# Fitting a nanobody to a Flavobacterium sorting domain

How can a nanobody cover a patch of β-strands and loops where greasy leucines lie among charged lysines and polar serines? Burying hydrocarbon is generally favorable, but polar groups that lose their water need new partners. This site belongs to a T9SS type A sorting domain-containing protein from Flavobacterium hydrocarbonoxydans.

Target sequence: MTTKDGQVLQTCNTQLTLKSSYEAKLYPNPVQPGQTITVEADFPAEELETLQISIYSLSGKLIKTLKTSTSKTEIALPQATEGSTYLVLLQTANIKKSLKVIVNK

Starting nanobody: QVQLVESGGGLVQPGGSLRLSCAASGFTLSNYDNYWVRQAPGKGPEWLSHMAAGSDDTKYTDSVKGRFTISRDNAKNTLYLQMNSLKPDDTAVYYCVAFPDDPSLAAYWGQGTQVTVSS

Folding the sequences together gives this model.
């Protein structure tokens, strides 16, 4: 049932919707310095095949980038500065989503 | 209903100037951290400039500092990027990005506007 993007006839989960937007989240947020975060991408499997996750400082300097094909990815931030904020970009062939991650003091 | 729409891109010769606009609707742009981001074919995204939420504080990456100026007109709910002294290496799609204050919410992205610097 679900198809493109007619959301009216389906249960509104992430599959379609209605929201035809795809969701991302990350946790823990805030994160302790030196700990990992988990990035969740609720994306269709074909988009996950091209998923690249990149982490930037607030000034835009690339800190880390990696390719993954899974909906949950653990990422280490071993020298993230206490009290700072980083930008996380999830990018596929057709999707861009960005979130902040806040590092505890 | 939330939307960011970039405009003002085009073809320009090296040394030229362009002004990009990003009109926001459905939310108040000045309550968000605003960024200009560009991406050239085959390259990773480059976060060029930042205007902080709730203030006029600005930051720039080194490759554009002194040449590009971010500004915001709160009455028009519009972010701008004035680009001077353009170089072929500035050729890219330019995106406007707005981050809500709530870190659990994803940023909003515009559709992008193409800038091509070529003789």
């Amino acid at each position: 049932m679900t198809t493109k993007d007619g959301q009216v006839l389906q249960t509104c989960n992430t599959q379609l919707t209605l929201k035809s937007s795809y969701e991302a989240k990350l946790y823990p947020n805030p994160v302790q310095p030196g700990q990992t975060i988990t990035v969740e991408a609720d994306f269709p499997a074909e988009e996950l095949e091209t998923l690249q996750i990149s982490i930037y400082s607030l000034s835009g300097k690339l800190i880390k980038t990696l390719k993954t094909s899974t909906s949950k990815t653990e990422i280490a931030l071993p020298q993230a500065t206490e009290g700072s904020t980083y930008l996380v970009l999830l990018q596929t062939a057709n999707i861009k989503k960005s979130l902040k991650v806040i590092v505890n003091k | 209903q939330v939307q960011l729409v970039e405009s003002g891109g085009g073809l320009v010769q090296p040394g030229g100037s362009l002004r990009l606009s990003c009109a926001a609707s459905g939310f108040t742009l000045s309550n968000y951290d605003n960024y200009w981001v560009r991406q050239a074919p085959g390259k990773g995204p480059e976060w060029l400039s930042h205007m902080a939420a709730g203030s006029d504080d600005t930051k720039y990456t080194d490759s554009v500092k002194g040449r590009f100026t971010i500004s915001r007109d709160n009455a028009k709910n519009t972010l701008y990027l004035q680009m001077n002294s353009l170089k072929p290496d500035d050729t890219a799609v330019y995106y406007c990005v707005a981050f809500p204050d709530d870190p659990s919410l994803a940023a909003y992205w515009g559709q992008g506007t193409q800038v091509t610097v070529s003789s």

All structures and binding effects here are computed and would need confirming by experiment. Numbering is sequential along each chain. Mutations are always in the nanobody, and each variant is built on and compared with the current lead, initially the starting design.

## 1. Phe99 to Tyr

What happens when this CDR3 ring gains a hydroxyl?

Result: The variant ranks far worse. Phe99 lies against target Leu87, Ser98, Leu99 and Lys100, whereas tyrosine yields no reliable model of the complex. The hydroxyl may not fit.

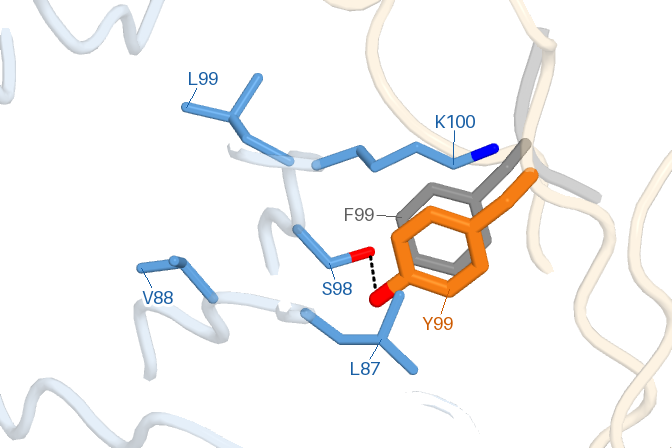
Phe99 to Tyr near target Leu87 and Ser98 to Lys100, with the old side chain gray, the new orange and target residues blue. The close-ups each come from a single predicted structure, whose polar contacts are dashed; the text counts only contacts that most of the models share.

## 2. Tyr35 to Phe, Phe99 to Trp, Ala107 to Met

How does this more hydrophobic CDR1 and CDR3 combination fare?

Result: Predicted affinity decreases sharply. In the lead, Tyr35 touches target Leu87 and Ala107 pairs backbones with target Ser98. The variant cannot be placed confidently, and no single mutation can be blamed from this comparison.

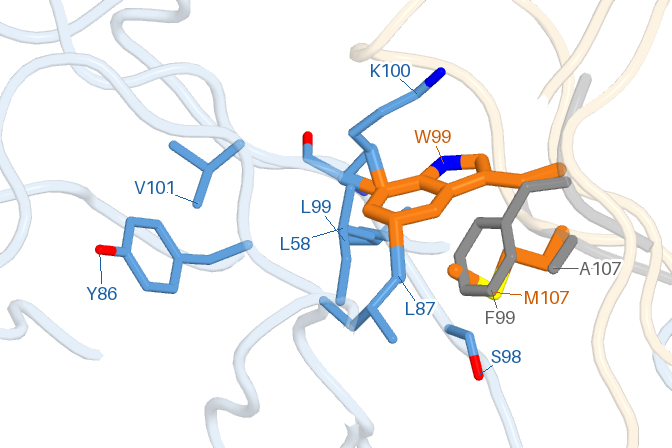
Phe99 to Trp and Ala107 to Met near target Leu87 and Ser98 to Lys100.

## 3. Phe99 to Trp

What does tryptophan do alone?

Result: It is predicted to be strongly deleterious, again leaving the binding geometry uncertain. The double ring is probably too bulky for phenylalanine's place beside target Leu87.

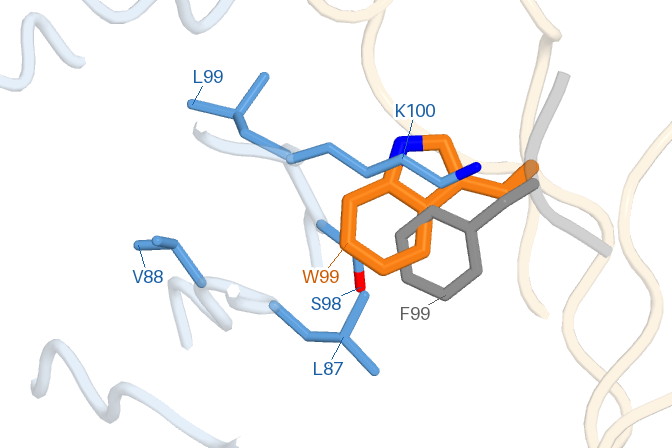
Phe99 to Trp near target Leu87 and Ser98 to Lys100.

## 4. Tyr35 to Ile

Can a branched aliphatic side chain replace this CDR1 ring?

Result: The variant ranks much worse. Tyrosine rests on target Leu87, but isoleucine gives no dependable complex, suggesting that hydrophobicity alone is insufficient here.

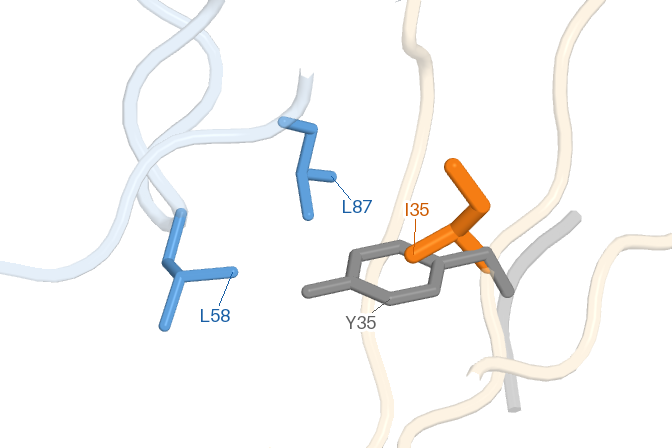
Tyr35 to Ile near target Leu58 and Leu87.

## 5. Tyr35 to Phe, Phe99 to Val, Ala106 to Pro

What follows from removing a hydroxyl, shrinking residue 99 and stiffening CDR3?

Result: Predicted affinity falls steeply, with no trustworthy placement. Both original rings contact target Leu87, while Ala106 only grazes target Lys97 to Leu99. The individual effects cannot be separated.

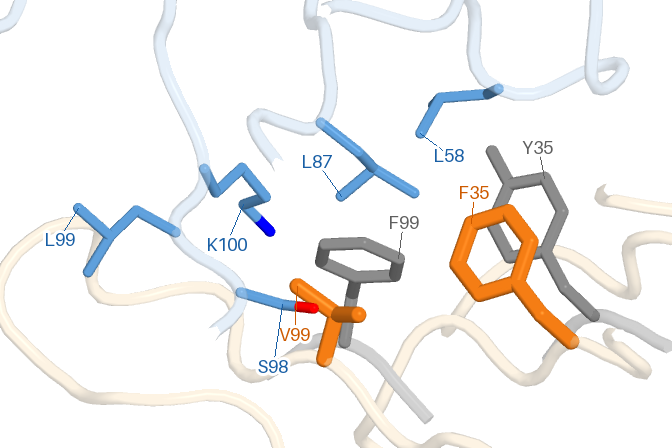
Phe99 to Val and Tyr35 to Phe near target Leu58, Leu87 and Ser98 to Lys100.

## 6. Asp33 to Glu

Does the length of this CDR1 acid matter?

Result: The longer acid ranks worse. Aspartate forms a salt bridge with target Lys100, which glutamate scarcely reaches. The extra methylene probably misplaces the charge.

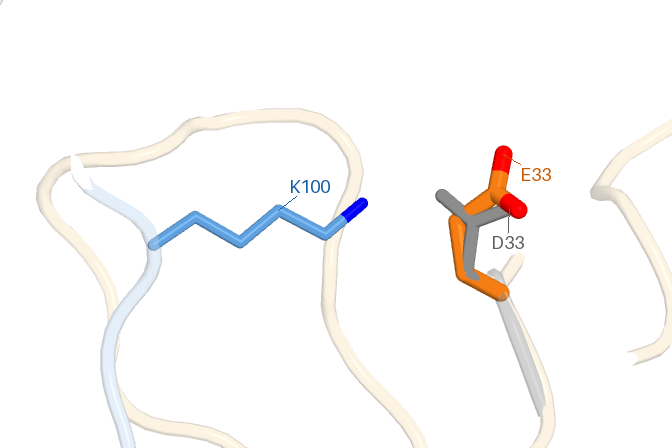
Asp33 to Glu near target Lys100, with the old binder overlaid on the new pose.

## 7. Phe99 to His

How does a smaller, polar ring fare?

Result: It is predicted to be beneficial and becomes the current lead. Histidine keeps phenylalanine's contacts and adds a hydrogen bond to target Ser98. Nearby, the Pro100 backbone hydrogen-bonds to target Lys100 and Asp101 forms a salt bridge with it, although Ala107 loses its packing against Ser98. A compact, polar ring seems suited to these mixed surroundings.

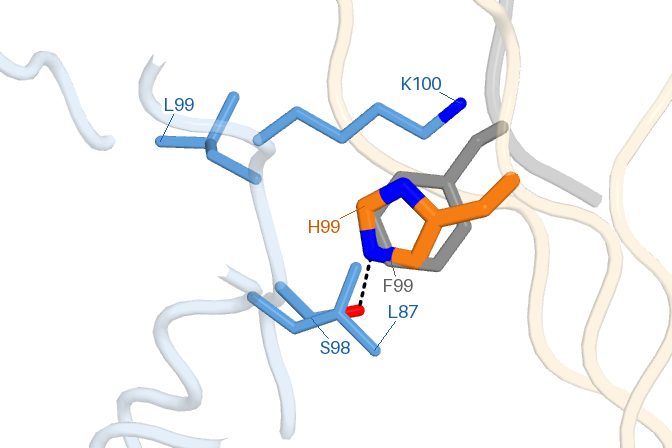
Phe99 to His near target Leu87 and Ser98 to Lys100.

## 8. Pro103 to Phe

What does an aromatic ring do further along CDR3?

Result: Predicted affinity decreases. Proline touches target Ile102, and phenylalanine reaches target Asn29 and Lys100 too. The wider contact does not explain the loss; proline may help shape the loop.

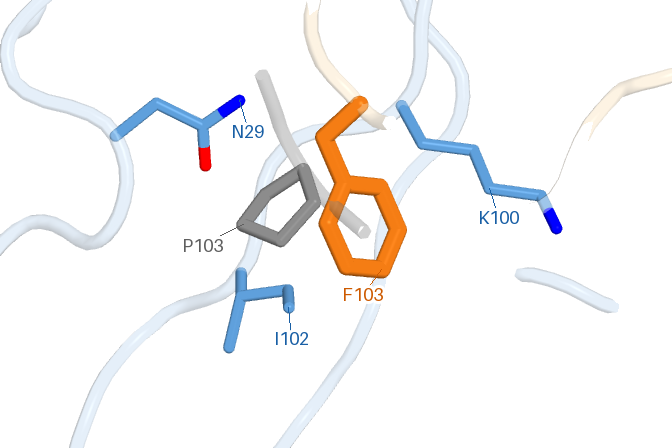
Pro103 to Phe near target Asn29, Lys100 and Ile102.

## 9. Ala106 to Leu

What is the effect of enlarging this CDR3 side chain?

Result: The variant ranks better and becomes the current lead, retaining His99. Alanine packs only against target Leu99, while leucine also reaches target Ala24 and Lys97, plausibly burying more hydrocarbon.

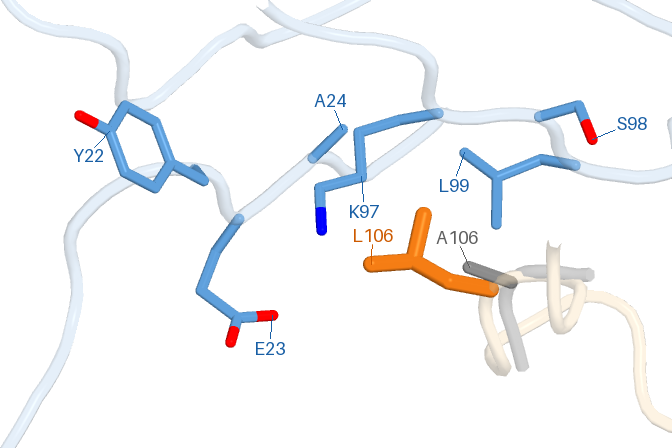
Ala106 to Leu near target Ala24, Lys97 and Leu99.

## 10. Tyr32 to Asn, Tyr35 to Gln, Asp56 to Gly

What happens when two CDR1 rings become amides and CDR2 loses an acid?

Result: Predicted affinity increases, and all three mutations join the current lead. Residues 32 and 56 make no lasting target contact before or after. Gln35 still touches target Leu87 but gives up tyrosine's packing and hydrogen bond with target Leu58, which nanobody Lys59 now contacts.

The Asp101 salt bridge also disappears, along with Trp47's contact with target Gly60 and Tyr95's hydrogen bond to target Lys96. These changes do not explain the gain, and no single mutation can be credited.

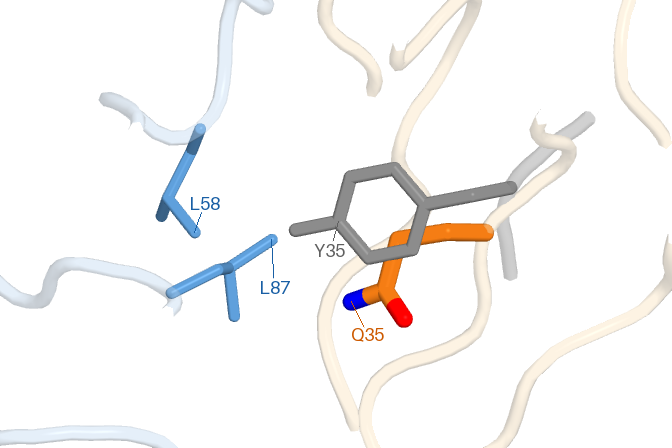
Tyr35 to Gln near target Leu58 and Leu87.

## 11. Asp33 to Gly

What if this side chain is removed?

Result: The mutation is predicted to be strongly deleterious. The salt bridge to target Lys100 vanishes, and Pro103 leaves target Asn29 and Ile102. New framework contacts from Pro45 and Trp47 apparently cannot compensate.

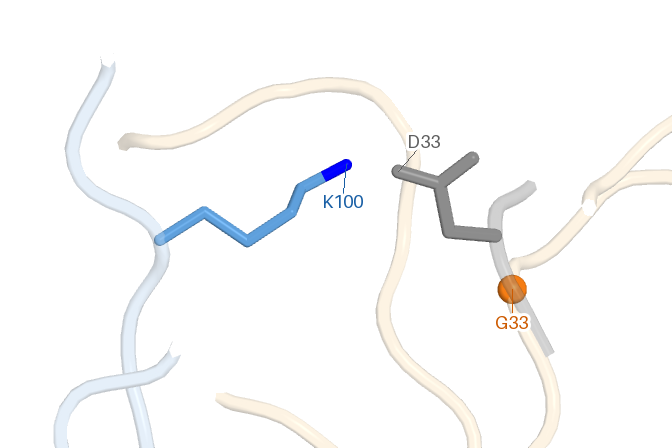
Asp33 to Gly near target Lys100.

## 12. His99 to Tyr

How does tyrosine fare in this newer background?

Result: It ranks far worse. Tyrosine keeps histidine's contacts, including a hydrogen bond to target Ser98, but Gln35 loses target Leu87, and His50 and Lys59 lose target Leu58. The longer ring may push neighboring surfaces apart.

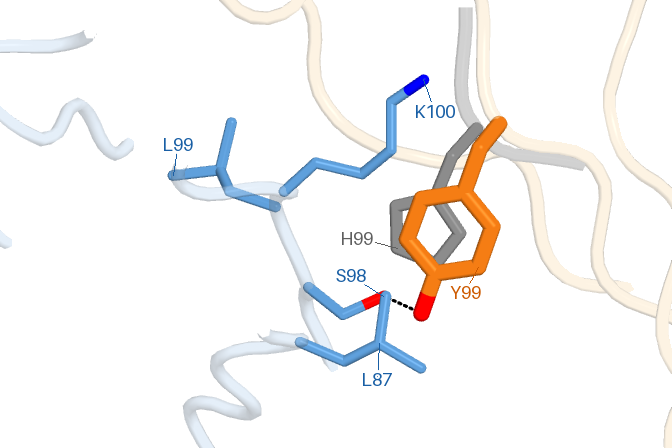
His99 to Tyr near target Leu87 and Ser98 to Lys100.

## 13. Leu106 to His

Does a polar ring suit this CDR3 position?

Result: Predicted affinity decreases. Histidine keeps leucine's partners, adds target Glu23 and hydrogen-bonds to the target Ala24 backbone. However, framework Tyr95 and Trp109 lose packing against target Lys96 and Ser98, respectively, which may outweigh those additions.

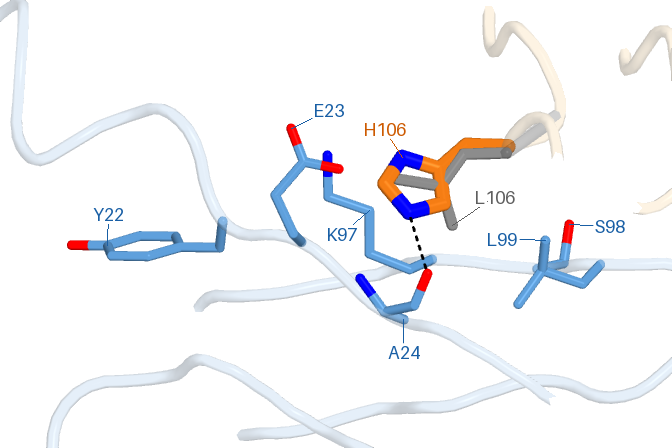
Leu106 to His near target Glu23, Ala24, Lys97 and Leu99.

## 14. Lys59 to Phe

What comes of trading this CDR2 charge for a ring?

Result: The variant ranks worse. Lysine lies along target Leu58 and Ser59, which phenylalanine only brushes. A flexible chain perhaps follows this loop more closely.

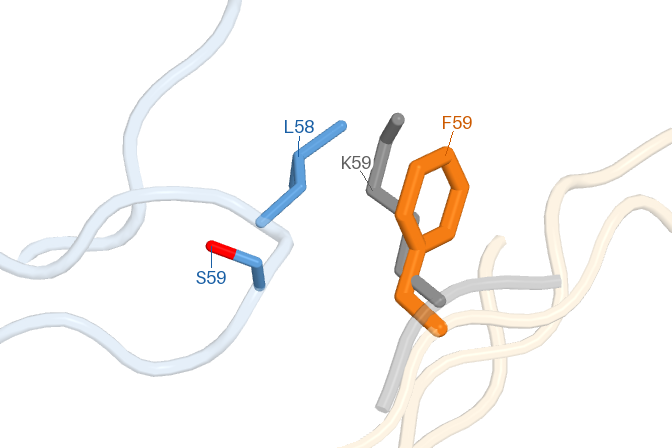
Lys59 to Phe near target Leu58 and Ser59.

## 15. Asp33 to Ala, Pro100 to Ser, Pro103 to Leu

What happens when the CDR1 acid and two CDR3 prolines change together?

Result: Predicted affinity drops sharply. The nanobody sits differently, and none of the new residues holds a target contact. The salt bridge and backbone hydrogen bond to target Lys100 are gone, as is Pro103's packing. Lost charge and a looser loop could both contribute.

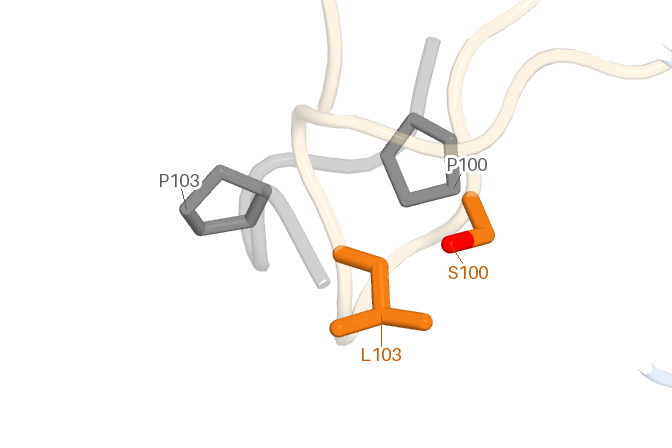
Pro103 to Leu and Pro100 to Ser, with the old binder overlaid on the new pose and no target residue close enough to draw.

## 16. Pro103 to Glu

How does an acid fare at this loop position?

Result: It is predicted to be deleterious. Proline in this lead touches target Asn29, Lys100 and Ile102; glutamate loses Asn29 and forms no salt bridge with Lys100. As with phenylalanine, losing proline's rigidity may matter.

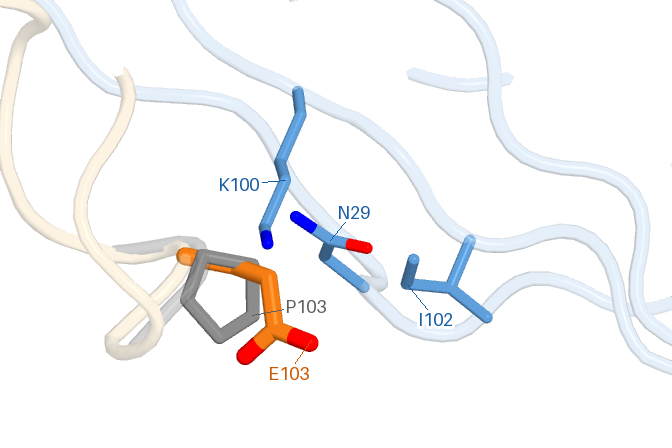
Pro103 to Glu near target Asn29, Lys100 and Ile102.

## 17. Asp33 to Glu, His99 to Phe, Leu106 to Pro

What does restoring phenylalanine do alongside a longer acid and a new proline?

Result: The variant ranks far worse, with no reliable complex. The replaced residues supply the target Lys100 salt bridge, a hydrogen bond to target Ser98 and packing near target Ala24. Glu33 is unfavorable alone, but its share here is unknown.

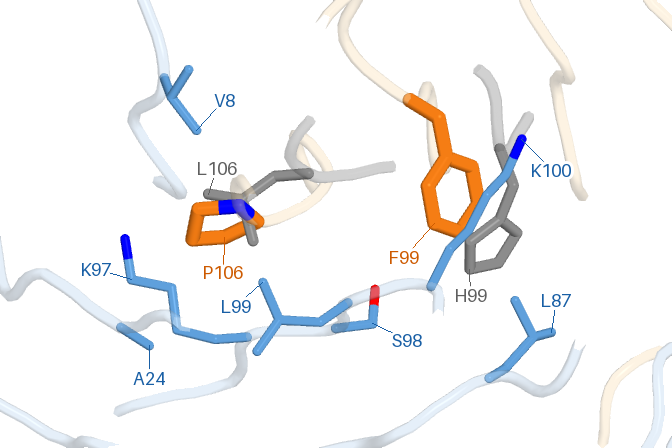
Leu106 to Pro and His99 to Phe near target Ala24, Leu87 and Lys97 to Lys100.

## 18. Asp101 to Glu, Leu105 to Val, Ala107 to Ser

What do three conservative CDR3 mutations add up to?

Result: Together they are predicted to be strongly deleterious. Residues 101 and 105 remain marginal contacts, while Ser107 keeps the backbone pairing and adds hydrogen bonding to target Ser98. Despite some framework gains, Gln35 and Trp47 lose target Leu87, and Lys59 loses target Leu58. That lost packing may dominate, though the responsible mutation is unclear.

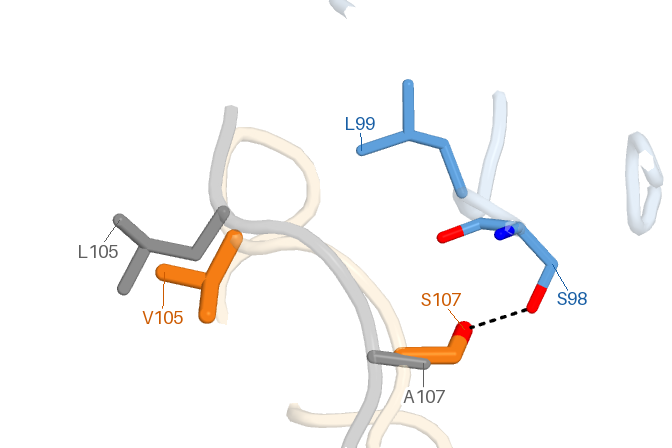
Ala107 to Ser and Leu105 to Val near target Ser98 and Leu99.

## What the target asks of a binder

Variant 10 is the best overall, ranking far better than the start with a confidently predicted interface. It carries Tyr32 to Asn, Tyr35 to Gln, Asp56 to Gly, Phe99 to His and Ala106 to Leu.

Final nanobody: QVQLVESGGGLVQPGGSLRLSCAASGFTLSNNDNQWVRQAPGKGPEWLSHMAAGSGDTKYTDSVKGRFTISRDNAKNTLYLQMNSLKPDDTAVYYCVAHPDDPSLLAYWGQGTQVTVSS

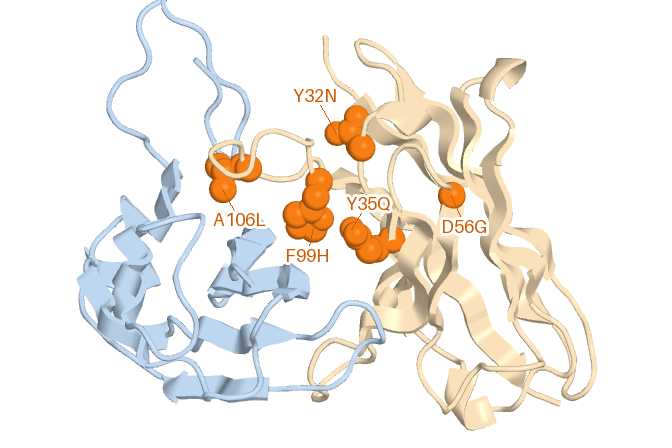
The final complex, target pale blue and nanobody pale orange, with side chains that differ from the start as orange spheres.

The predictions favor a short acid at nanobody position 33 for target Lys100, a compact polar ring at 99 beside target Ser98, and leucine at 106 against target Ala24, Lys97 and Leu99. They also favor keeping Pro103 near target Ile102 and Lys59 along target Leu58. Gln35 suits target Leu87, at least with its companion mutations.

Backbone hydrogen bonds from Pro100 and Ala107 and framework contacts from Gln39, Pro45, Trp47, Tyr95 and Trp109 support the modelled interface, though none of these residues is varied alone.

The predictions argue against tyrosine or tryptophan at 99, isoleucine at 35, lengthening or removing Asp33, and gaining hydrogen bonds at the expense of packing elsewhere.